Antibody design against a sigma-70 region 4 protein

The target is an RNA polymerase sigma-70 region 4 domain-containing protein from Poribacteria bacterium.

Target sequence: MTDSTTTRLAEADETMAHVKQAVAELSPKQKQVFILRYYQDLALREIGEVMGLQIGTIKSHLFNALRNLRQLLADYVQI

Starting antibody Fv, numbered sequentially along each chain: VH: EVQLLESGGGLVQPGGSLRLSCAASGFTFSGKKMSWVRQAPGKGLEWVSTISGEEGSTYDAESVKGRFTISRDNSKNTLYLQMNSLRAEDTAVYYCAKNTLVIGFQGITWVLSPWGQGTLVTVSS VL: QSALTQPRSVSGSPGQSVTISCTGTRSVARLLNVASWYQQHPGKAPKVIIYDLSTRPSGVPDRFSGSKSGNTASLTISGLQAEDEADYYCSAYGNKKFLFGGGTKVTVL

In silico complex, binder last:
């Protein structure tokens, strides 16, 4: 059972739809890092092991993924 | 500039009904998740209800479930809260707030920003 | 009975630091990994000053900082100023609802 174990995503039906659409626009590496981090709750070290990439590269993909998602979802993320 | 302006507050007797309105401007209202939060005099913030931007789904606090109904009219850029079977403990300032998506390194969640200035509902004999 | 517990009040002199704790019950403590904090001056609407645990919105001074240890999120105000006198609420979102702490009144002596 995956009770609130997805700590990096808030539960929101609406969020899942918008975020899923935006994630589909990410590059393959960015998408994979995002999914492993936010949907599967892996630590960055574990993501590096799964993908065969160094931690620095994983951080770079994550940074770029988040930046791109904020741009794609700009209408929803303005504070 | 984004603005949220609540109206419809006032004095009402226990068991009565009242409808609050929240006029939104300065952003695309259709498709945006919206919430009501209340604050009893001298007390803290209490989440009341949320309506989705897309599906029309609503979620209510247990304290108001079955009595309050959140709704929206996208053609009028207006959020509503229909309050029925009012009780003295419903006395509060009612705030309208926009749900803003947070895409952060720590996670993805919602926060409430901006807020309206509130409308006072007093339930008293 | 709030699932997020804050002290009722804290106080400090100008220039000092104050810290406000927000402790979650076991069922909600994980939601504080992305905690938000709201500032409310008397008679005014709340305003978000921290989100995603430690990020400040544009226009919020860097003397406001957020962190978490264990089940407790903390808001620290360094270099305390008179305008920081307000009520502060921690908050989290999960299971389709918003949770708020009971609020902490900050008094500047």
């Amino acid at each position: 059972m995956t009770d609130s174990t997805t700590t990096r995503l808030a539960e929101a039906d609406e969020t899942m739809a918008h975020v899923k659409q935006a994630v589909a626009e990410l590059s393959p590496k960015q998408k994979q890092v995002f999914i492993l981090r936010y949907y599967q709750d892996l630590a960055l070290r574990e993501i590096g092991e799964v993908m065969g990439l160094q931690i620095g590269t994983i951080k770079s993909h994550l940074f770029n993924a988040l930046r791109n998602l904020r741009q794609l979802l700009a209408d929803y993320v303005q504070i | 500039e984004v603005q949220l302006l609540e109206s419809g507050g006032g004095l009402v007797q226990p068991g009565g009904s009242l409808r609050l309105s929240c006029a939104a401007s300065g952003f695309t209202f259709s498709g945006k998740k919206m919430s009501w939060v209340r604050q009893a005099p001298g007390k803290g913030l209490e989440w009341v209800s949320t309506i989705s931007g897309e599906e029309g789904s609503t979620y209510d606090a247990e304290s108001v479930k079955g009595r309050f109904t959140i709704s929206r009219d996208n053609s009028k850029n207006t959020l509503y809260l229909q309050m029925n079977s009012l009780r003295a403990e419903d006395t509060a300032v009612y705030y309208c707030a926009k749900n803003t998506l947070v895409i952060g390194f720590q996670g993805i969640t919602w926060v409430l920003s901006p807020w309206g200035q509130g409308t006072l509902v007093t339930v008293s004999s | 009975q709030s699932a997020l517990t804050q002290p009722r009040s804290v106080s400090g002199s100008p220039g000092q630091s104050v810290t406000i704790s927000c402790t979650g019950t076991r069922s909600v403590a994980r939601l504080l990994n992305v905690a938000s904090w709201y500032q409310q001056h008397p008679g005014k609407a709340p305003k978000v000053i921290i989100y995603d645990l430690s990020t400040r919105p544009s226009g919020v001074p860097d003397r406001f900082s957020g962190s978490k240890s264990g089940n407790t999120a903390s808001l620290t105000i360094s270099g305390l100023q008179a305008e920081d006198e307000a009520d502060y609420y921690c908050s989290a979102y999960g299971n389709k609802k918003f949770l708020f702490g009971g609020g902490t009144k900050v008094t500047v002596l």

All structures and binding outcomes here are computed predictions, and none has been measured.

1. Heavy Lys33 grazes target Glu14, and the backbone of heavy Gly104 hydrogen-bonds to target Tyr38. Is heavy p.Lys33Tyr + heavy p.Gly104Phe beneficial, detrimental or neutral? Result: Highly detrimental, by prediction. No reliable pose emerges. A ring may not fit where glycine lies against the target, though either swap could be responsible.

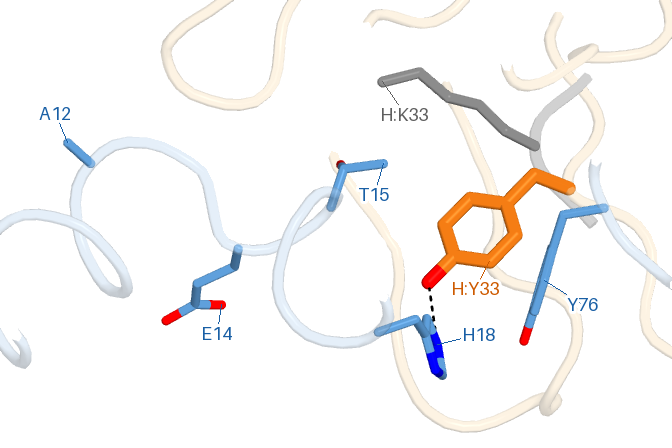
Heavy p.Lys33Tyr near target Glu14, Thr15 and His18, with the old side chain gray, the new one orange and target residues blue. In every panel, a dashed line is a polar contact in that particular model; some don't hold up in repeat predictions, and the text doesn't count them.

2. Heavy Gly31 brushes target Glu14 and Tyr76. Heavy Leu101, in CDR-H3, rests against target Thr15, Tyr76 and Val77 and bonds backbone to backbone with Tyr76. How would you describe the impact of heavy p.Gly31Tyr + heavy p.Leu101Ile? Result: Strongly negative, most likely. The antibody cannot be placed with confidence. Isoleucine branches nearer the backbone than leucine and may fit poorly, or the tyrosine may crowd its surroundings.

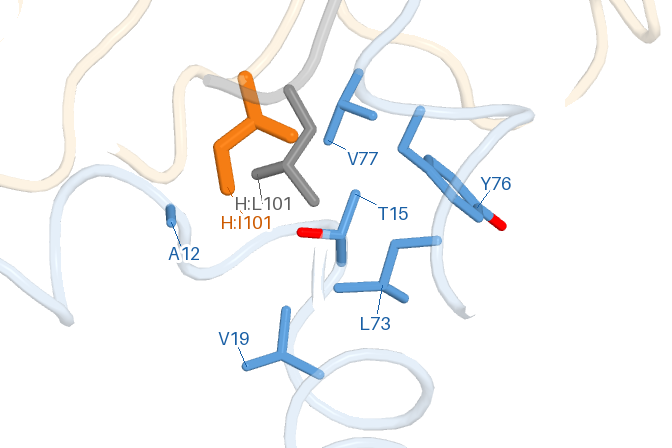
Heavy p.Leu101Ile among target Thr15, Val19, Leu73, Tyr76 and Val77.

3. The backbone of heavy Gly53 hydrogen-bonds to target Glu14, and light Tyr93 leans on target Glu11. Would heavy p.Gly53Ala + light p.Tyr93His bind less well than the incumbent, still the starting design? Result: Yes, less well, as modelled. Light His93 bonds to the Glu11 backbone, heavy Lys33 gains a salt bridge to Glu14, and heavy Val111 reaches target Ile79. But heavy Ala53 has no lasting contact, perhaps because its methyl disturbs a turn that suits glycine.

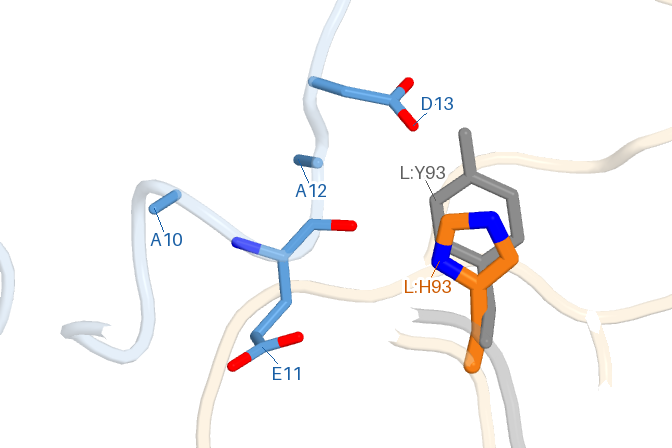
Light p.Tyr93His beside target Ala10, Glu11, Ala12 and Asp13.

4. Heavy Leu101 lies against target Thr15, Tyr76 and Val77, while heavy Thr109 has no stable contact. Would heavy p.Leu101Ser + heavy p.Thr109Ser give a stronger or weaker binder? Result: Much weaker, the prediction says. No trustworthy complex forms. Small, polar serine probably cannot fill leucine's hydrophobic site, although the other swap might also alter the loop.

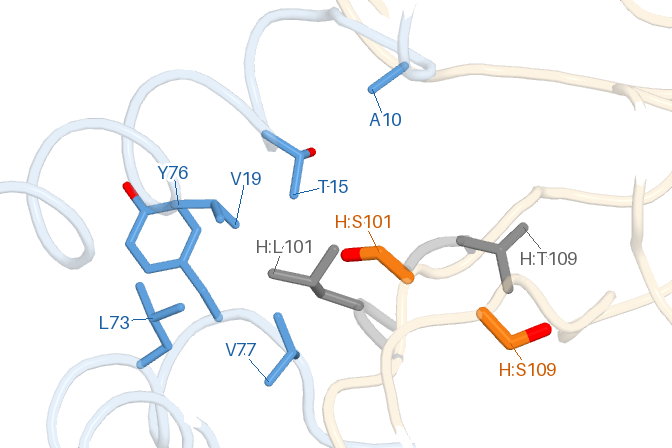
Heavy p.Leu101Ser + heavy p.Thr109Ser with target Ala10, Thr15, Tyr76 and Val77.

5. Heavy Ile103 nestles among target Leu69, Arg70, Leu73 and Val77, and heavy Gly107 skims target Arg8 and Tyr38. Does heavy p.Ile103Phe + heavy p.Gly107His damage the interface? Result: Yes, predicted binding suffers. Heavy Phe103 keeps the backbone bond to Arg70 and reaches target Phe34 and Leu66, while heavy His107 bonds to Arg8. Farther off, heavy Lys98 and Val111 gain contacts, but heavy Gly53 loses target Glu14. The added bulk may shift the fit, though these contacts do not clearly explain the decline.

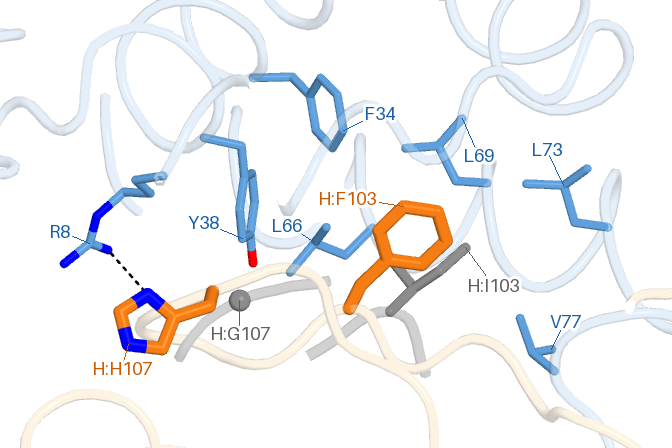
Heavy p.Ile103Phe + heavy p.Gly107His with target Arg8, Phe34, Leu66 and Leu73.

6. Heavy Gly53 and Gly104 bond through their backbones to target Glu14 and Tyr38, respectively. Which way does affinity move with heavy p.Gly53Ser + heavy p.Gly104Met? Result: Sharply downward, in the model. The binding mode becomes uncertain. Each glycine has now been replaced in two losing pairs, which suggests a need for flexibility or close approach without isolating either position.

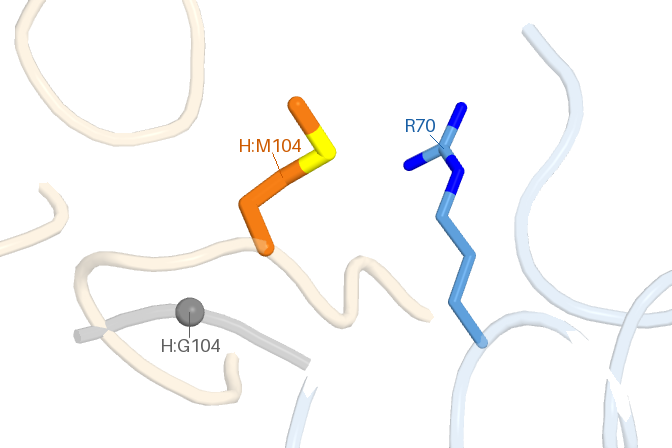
Heavy p.Gly104Met near target Arg70.

7. Heavy Glu55 only grazes target Glu14, as heavy Gly107 does target Arg8 and Tyr38. Which label fits heavy p.Glu55Asn + heavy p.Gly107Asp: beneficial, detrimental or neutral? Result: Neutral, by prediction, so the incumbent stays. Heavy Asn55 has no steady contact, while heavy Asp107 forms a salt bridge with target Arg37 and a hydrogen bond with Tyr38. The pose shifts, adding contacts with target Ala12, Leu66 and Arg70 but pulling heavy Lys32 off target Asp75 and Tyr76. Gains and losses seem to cancel.

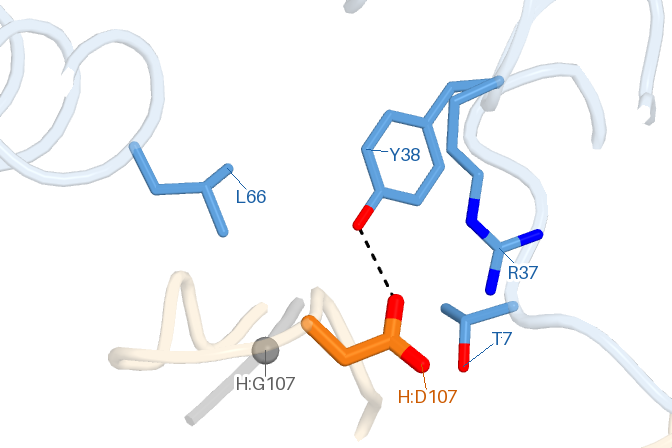
Heavy p.Gly107Asp near target Arg37 and Tyr38, with the old binder laid onto the new pose.

8. Heavy Ser52 brushes target Glu14, and heavy Leu101 holds target Thr15, Tyr76 and Val77. What impact does heavy p.Ser52Lys + heavy p.Leu101Gln have on binding? Result: Very negative, most likely. Heavy Lys52 forms a salt bridge with target Asp13, but heavy Gln101 only skims its neighbours and loses the backbone pairing with Tyr76. Heavy Glu54 also stops resting on target His18. A surface salt bridge probably cannot repay the cost of a polar amide in a hydrophobic site.

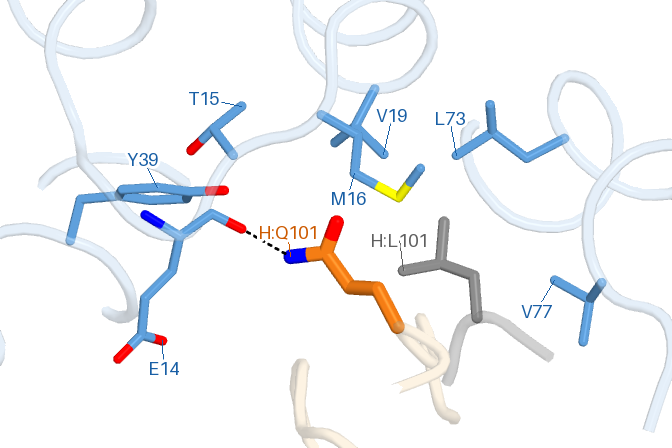
Heavy p.Leu101Gln among target Thr15, Met16, Val19, Leu73 and Val77.

9. Heavy Lys32 lies against target Asp75 and Tyr76, forming a salt bridge with the aspartate. Light Arg30 just reaches target Ser4 and Thr7. Would heavy p.Lys32Phe + light p.Arg30Leu bind less well than the incumbent? Result: Yes, far less well, as computed. Heavy Phe32 keeps only Tyr76, and light Leu30 meets target Thr5. In the shifted pose, heavy Leu101 no longer rests on Tyr76, light Lys96 loses its salt bridge to target Asp13, and heavy Glu54 approaches the like-charged target Glu14. Despite some new polar contacts, removing the lysine may release an anchor.

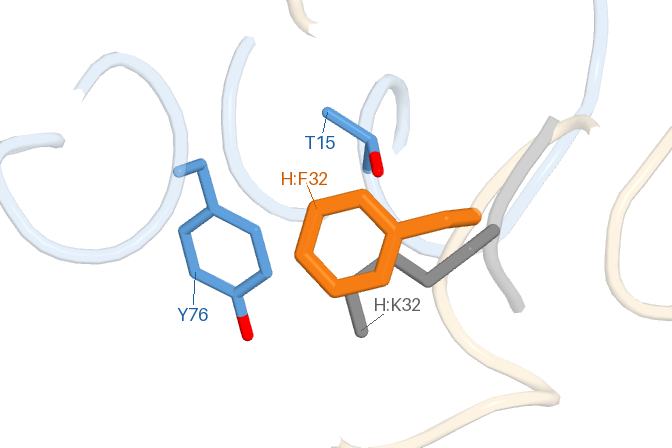
Heavy p.Lys32Phe near target Thr15 and Tyr76, with the old binder laid onto the new pose.

10. Heavy Ile103 sits against target Leu69, Arg70, Leu73 and Val77, with heavy Gly107 just touching target Arg8 and Tyr38. Is heavy p.Ile103Thr + heavy p.Gly107Arg a stronger or weaker binder? Result: Far weaker, by prediction. No dependable pose is found. Threonine offers less hydrophobic surface, and arginine may be repelled by target Arg8 and Arg37, near which aspartate was tolerated.

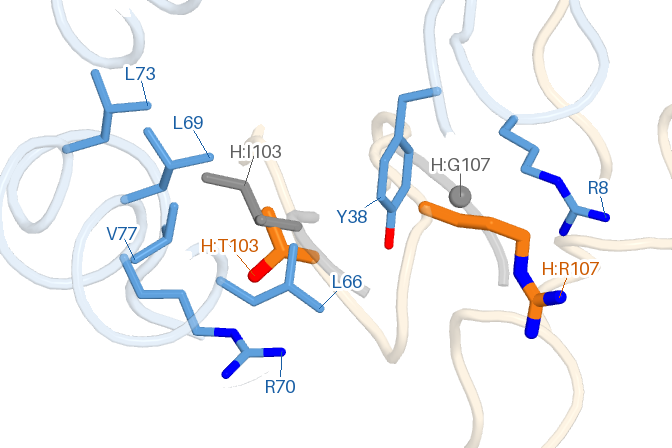
Heavy p.Ile103Thr + heavy p.Gly107Arg with target Arg8, Tyr38, Leu69 and Leu73, the variant laid onto the earlier design's pose.

11. Neither heavy Asn99, in CDR-H3, nor light Val34, in CDR-L1, touches the target steadily. Does heavy p.Asn99Asp + light p.Val34Thr damage the interface? Result: No, it likely benefits binding, and both swaps enter the new incumbent. Neither new residue makes a steady contact, so the contacts do not explain the gain. Both swaps preserve shape while changing polarity or charge, which might help position the loops.

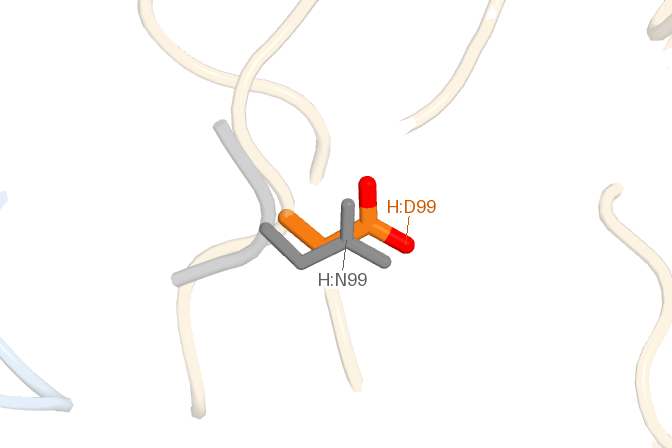
Heavy p.Asn99Asp, with no target residue close enough to draw.

12. In this incumbent, heavy Leu101 still holds target Thr15, Tyr76 and Val77, while light Lys96 has no lasting contact. Where does affinity go with heavy p.Leu101Glu + light p.Lys96Arg? Result: Steeply downward, the model predicts. The complex has no convincing arrangement. The light swap conserves charge, so the likelier cause is the cost of burying a carboxylate in leucine's place.

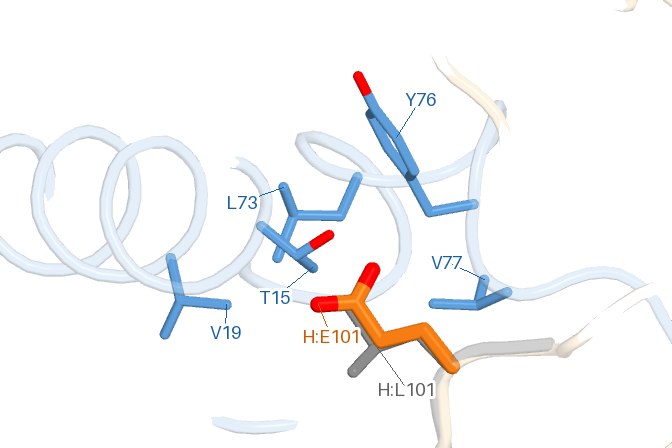
Heavy p.Leu101Glu among target Thr15, Val19, Leu73, Tyr76 and Val77, the variant laid onto the earlier design's pose.

13. Heavy Ile103 contacts target Leu69, Arg70, Leu73 and Val77, and heavy Ile108 rests on target Phe34. Would you label heavy p.Ile103Met + heavy p.Ile108Leu beneficial, detrimental or neutral? Result: Severely detrimental, as modelled. The antibody finds no reliable placement. Both replacements are hydrophobic, so shape probably matters too: each removes a branch next to the backbone that may stiffen the loop.

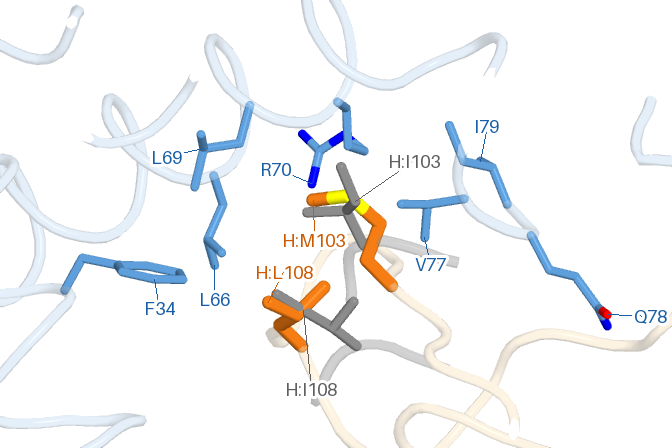
Heavy p.Ile103Met + heavy p.Ile108Leu with target Phe34, Leu66, Leu69, Arg70 and Val77.

14. Heavy Lys32 pairs with target Asp75 and leans on Tyr76, while the framework residue light Tyr51 lies against target Ile79. How does heavy p.Lys32Asp + light p.Tyr51Asn affect binding? Result: Very negatively, most likely. No pose can be trusted. Aspartate would put like charges together at Asp75, and asparagine would offer Ile79 little to rest against. Either could account for the loss.

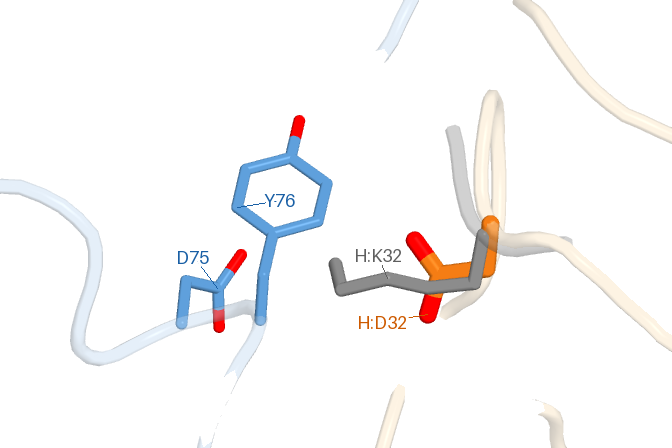
Heavy p.Lys32Asp near target Asp75 and Tyr76, the variant laid onto the earlier design's pose.

15. Heavy Gly104 now only skims target Tyr38, Leu66 and Arg70. Heavy Phe105 touches target Leu62 and bonds through its backbone to Tyr38. Would heavy p.Gly104Pro + heavy p.Phe105Asn bind less well than the incumbent? Result: Yes, much less well, by prediction. The docking is left unresolved. Proline restricts the backbone and removes its amide hydrogen, while asparagine gives up the hydrophobic ring, so both may unsettle the loop tip.

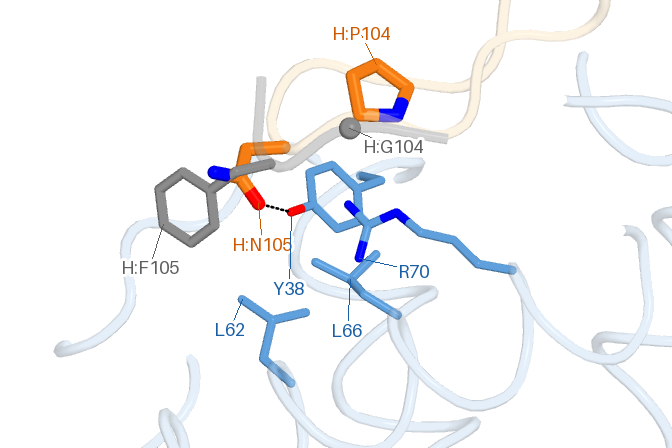
Heavy p.Gly104Pro + heavy p.Phe105Asn with target Tyr38, Leu62, Leu66 and Arg70.

16. Heavy Trp110 rests on target Thr15, and heavy Ser113 grazes target Ile79. Does heavy p.Trp110Phe + heavy p.Ser113Asp make a stronger or weaker binder? Result: Much stronger, as predicted, and both swaps are kept. Heavy Phe110 fits against target Ala10, Thr15 and Met16, while heavy Asp113 still only grazes Ile79. Heavy Lys33 gains a salt bridge to target Asp13, heavy Leu101 reaches target Leu73, and heavy Ile108 pairs backbones with Ala10, though heavy Ile103 loses target Val77. The smaller ring may let the loop settle closer, but the aspartate could also contribute.

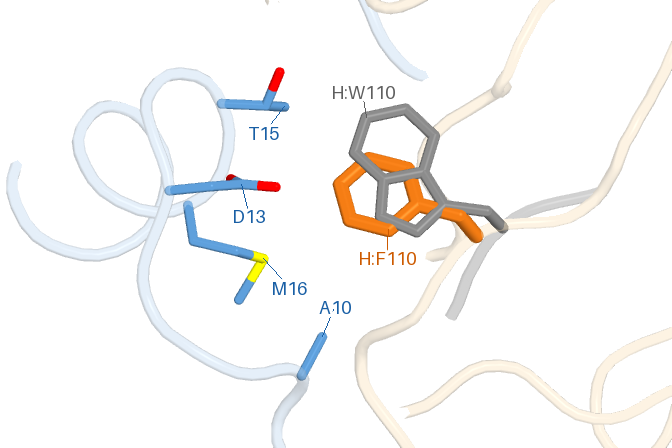
Heavy p.Trp110Phe beside target Ala10, Asp13, Thr15 and Met16.

The best design overall comes from step 16 and carries heavy p.Asn99Asp + heavy p.Trp110Phe + heavy p.Ser113Asp + light p.Val34Thr. It has a confidently modelled interface and is predicted to bind far better than the start.

Final sequence: VH: EVQLLESGGGLVQPGGSLRLSCAASGFTFSGKKMSWVRQAPGKGLEWVSTISGEEGSTYDAESVKGRFTISRDNSKNTLYLQMNSLRAEDTAVYYCAKDTLVIGFQGITFVLDPWGQGTLVTVSS VL: QSALTQPRSVSGSPGQSVTISCTGTRSVARLLNTASWYQQHPGKAPKVIIYDLSTRPSGVPDRFSGSKSGNTASLTISGLQAEDEADYYCSAYGNKKFLFGGGTKVTVL

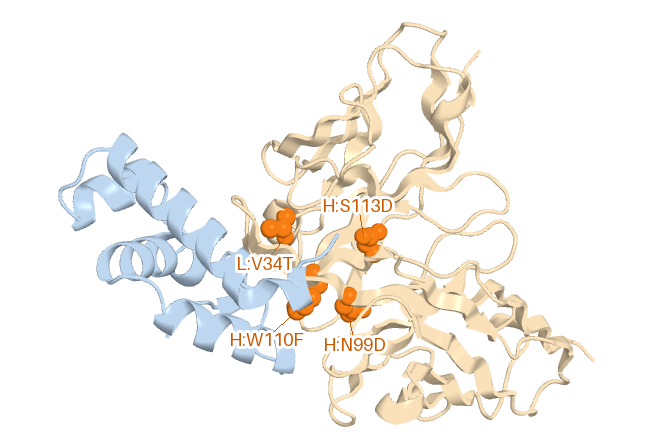
The whole final complex, with the target pale blue, the binder pale orange and side chains that differ from the start as orange spheres.

What does this target want from a binder? The predictions chiefly favor a hydrophobic CDR-H3 of closely matched shape. Heavy Leu101 fills the site formed by target Thr15, Val19, Leu73, Tyr76 and Val77, and heavy Ile103 meets target Leu66, Leu69, Arg70 and Leu73. Heavy Phe105 covers target Leu62 and Leu66, heavy Ile108 reaches target Leu9, Phe34 and Tyr38, and heavy Phe110 lies against target Thr15 and Met16. The loop's backbone also bonds to target Arg8, Ala10, Tyr38, Arg70 and Tyr76.

Around that core, the predictions favor heavy Lys32 and Lys33 opposite target Asp75 and Asp13, light Tyr51 against target Ile79, and glycine at heavy 53 and 104. They disfavor polar replacements in the hydrophobic core, even modest reshaping of its leucine and isoleucines, and charges that match the neighbouring target residue. Since every step pairs two swaps, these preferences for individual positions remain inferences.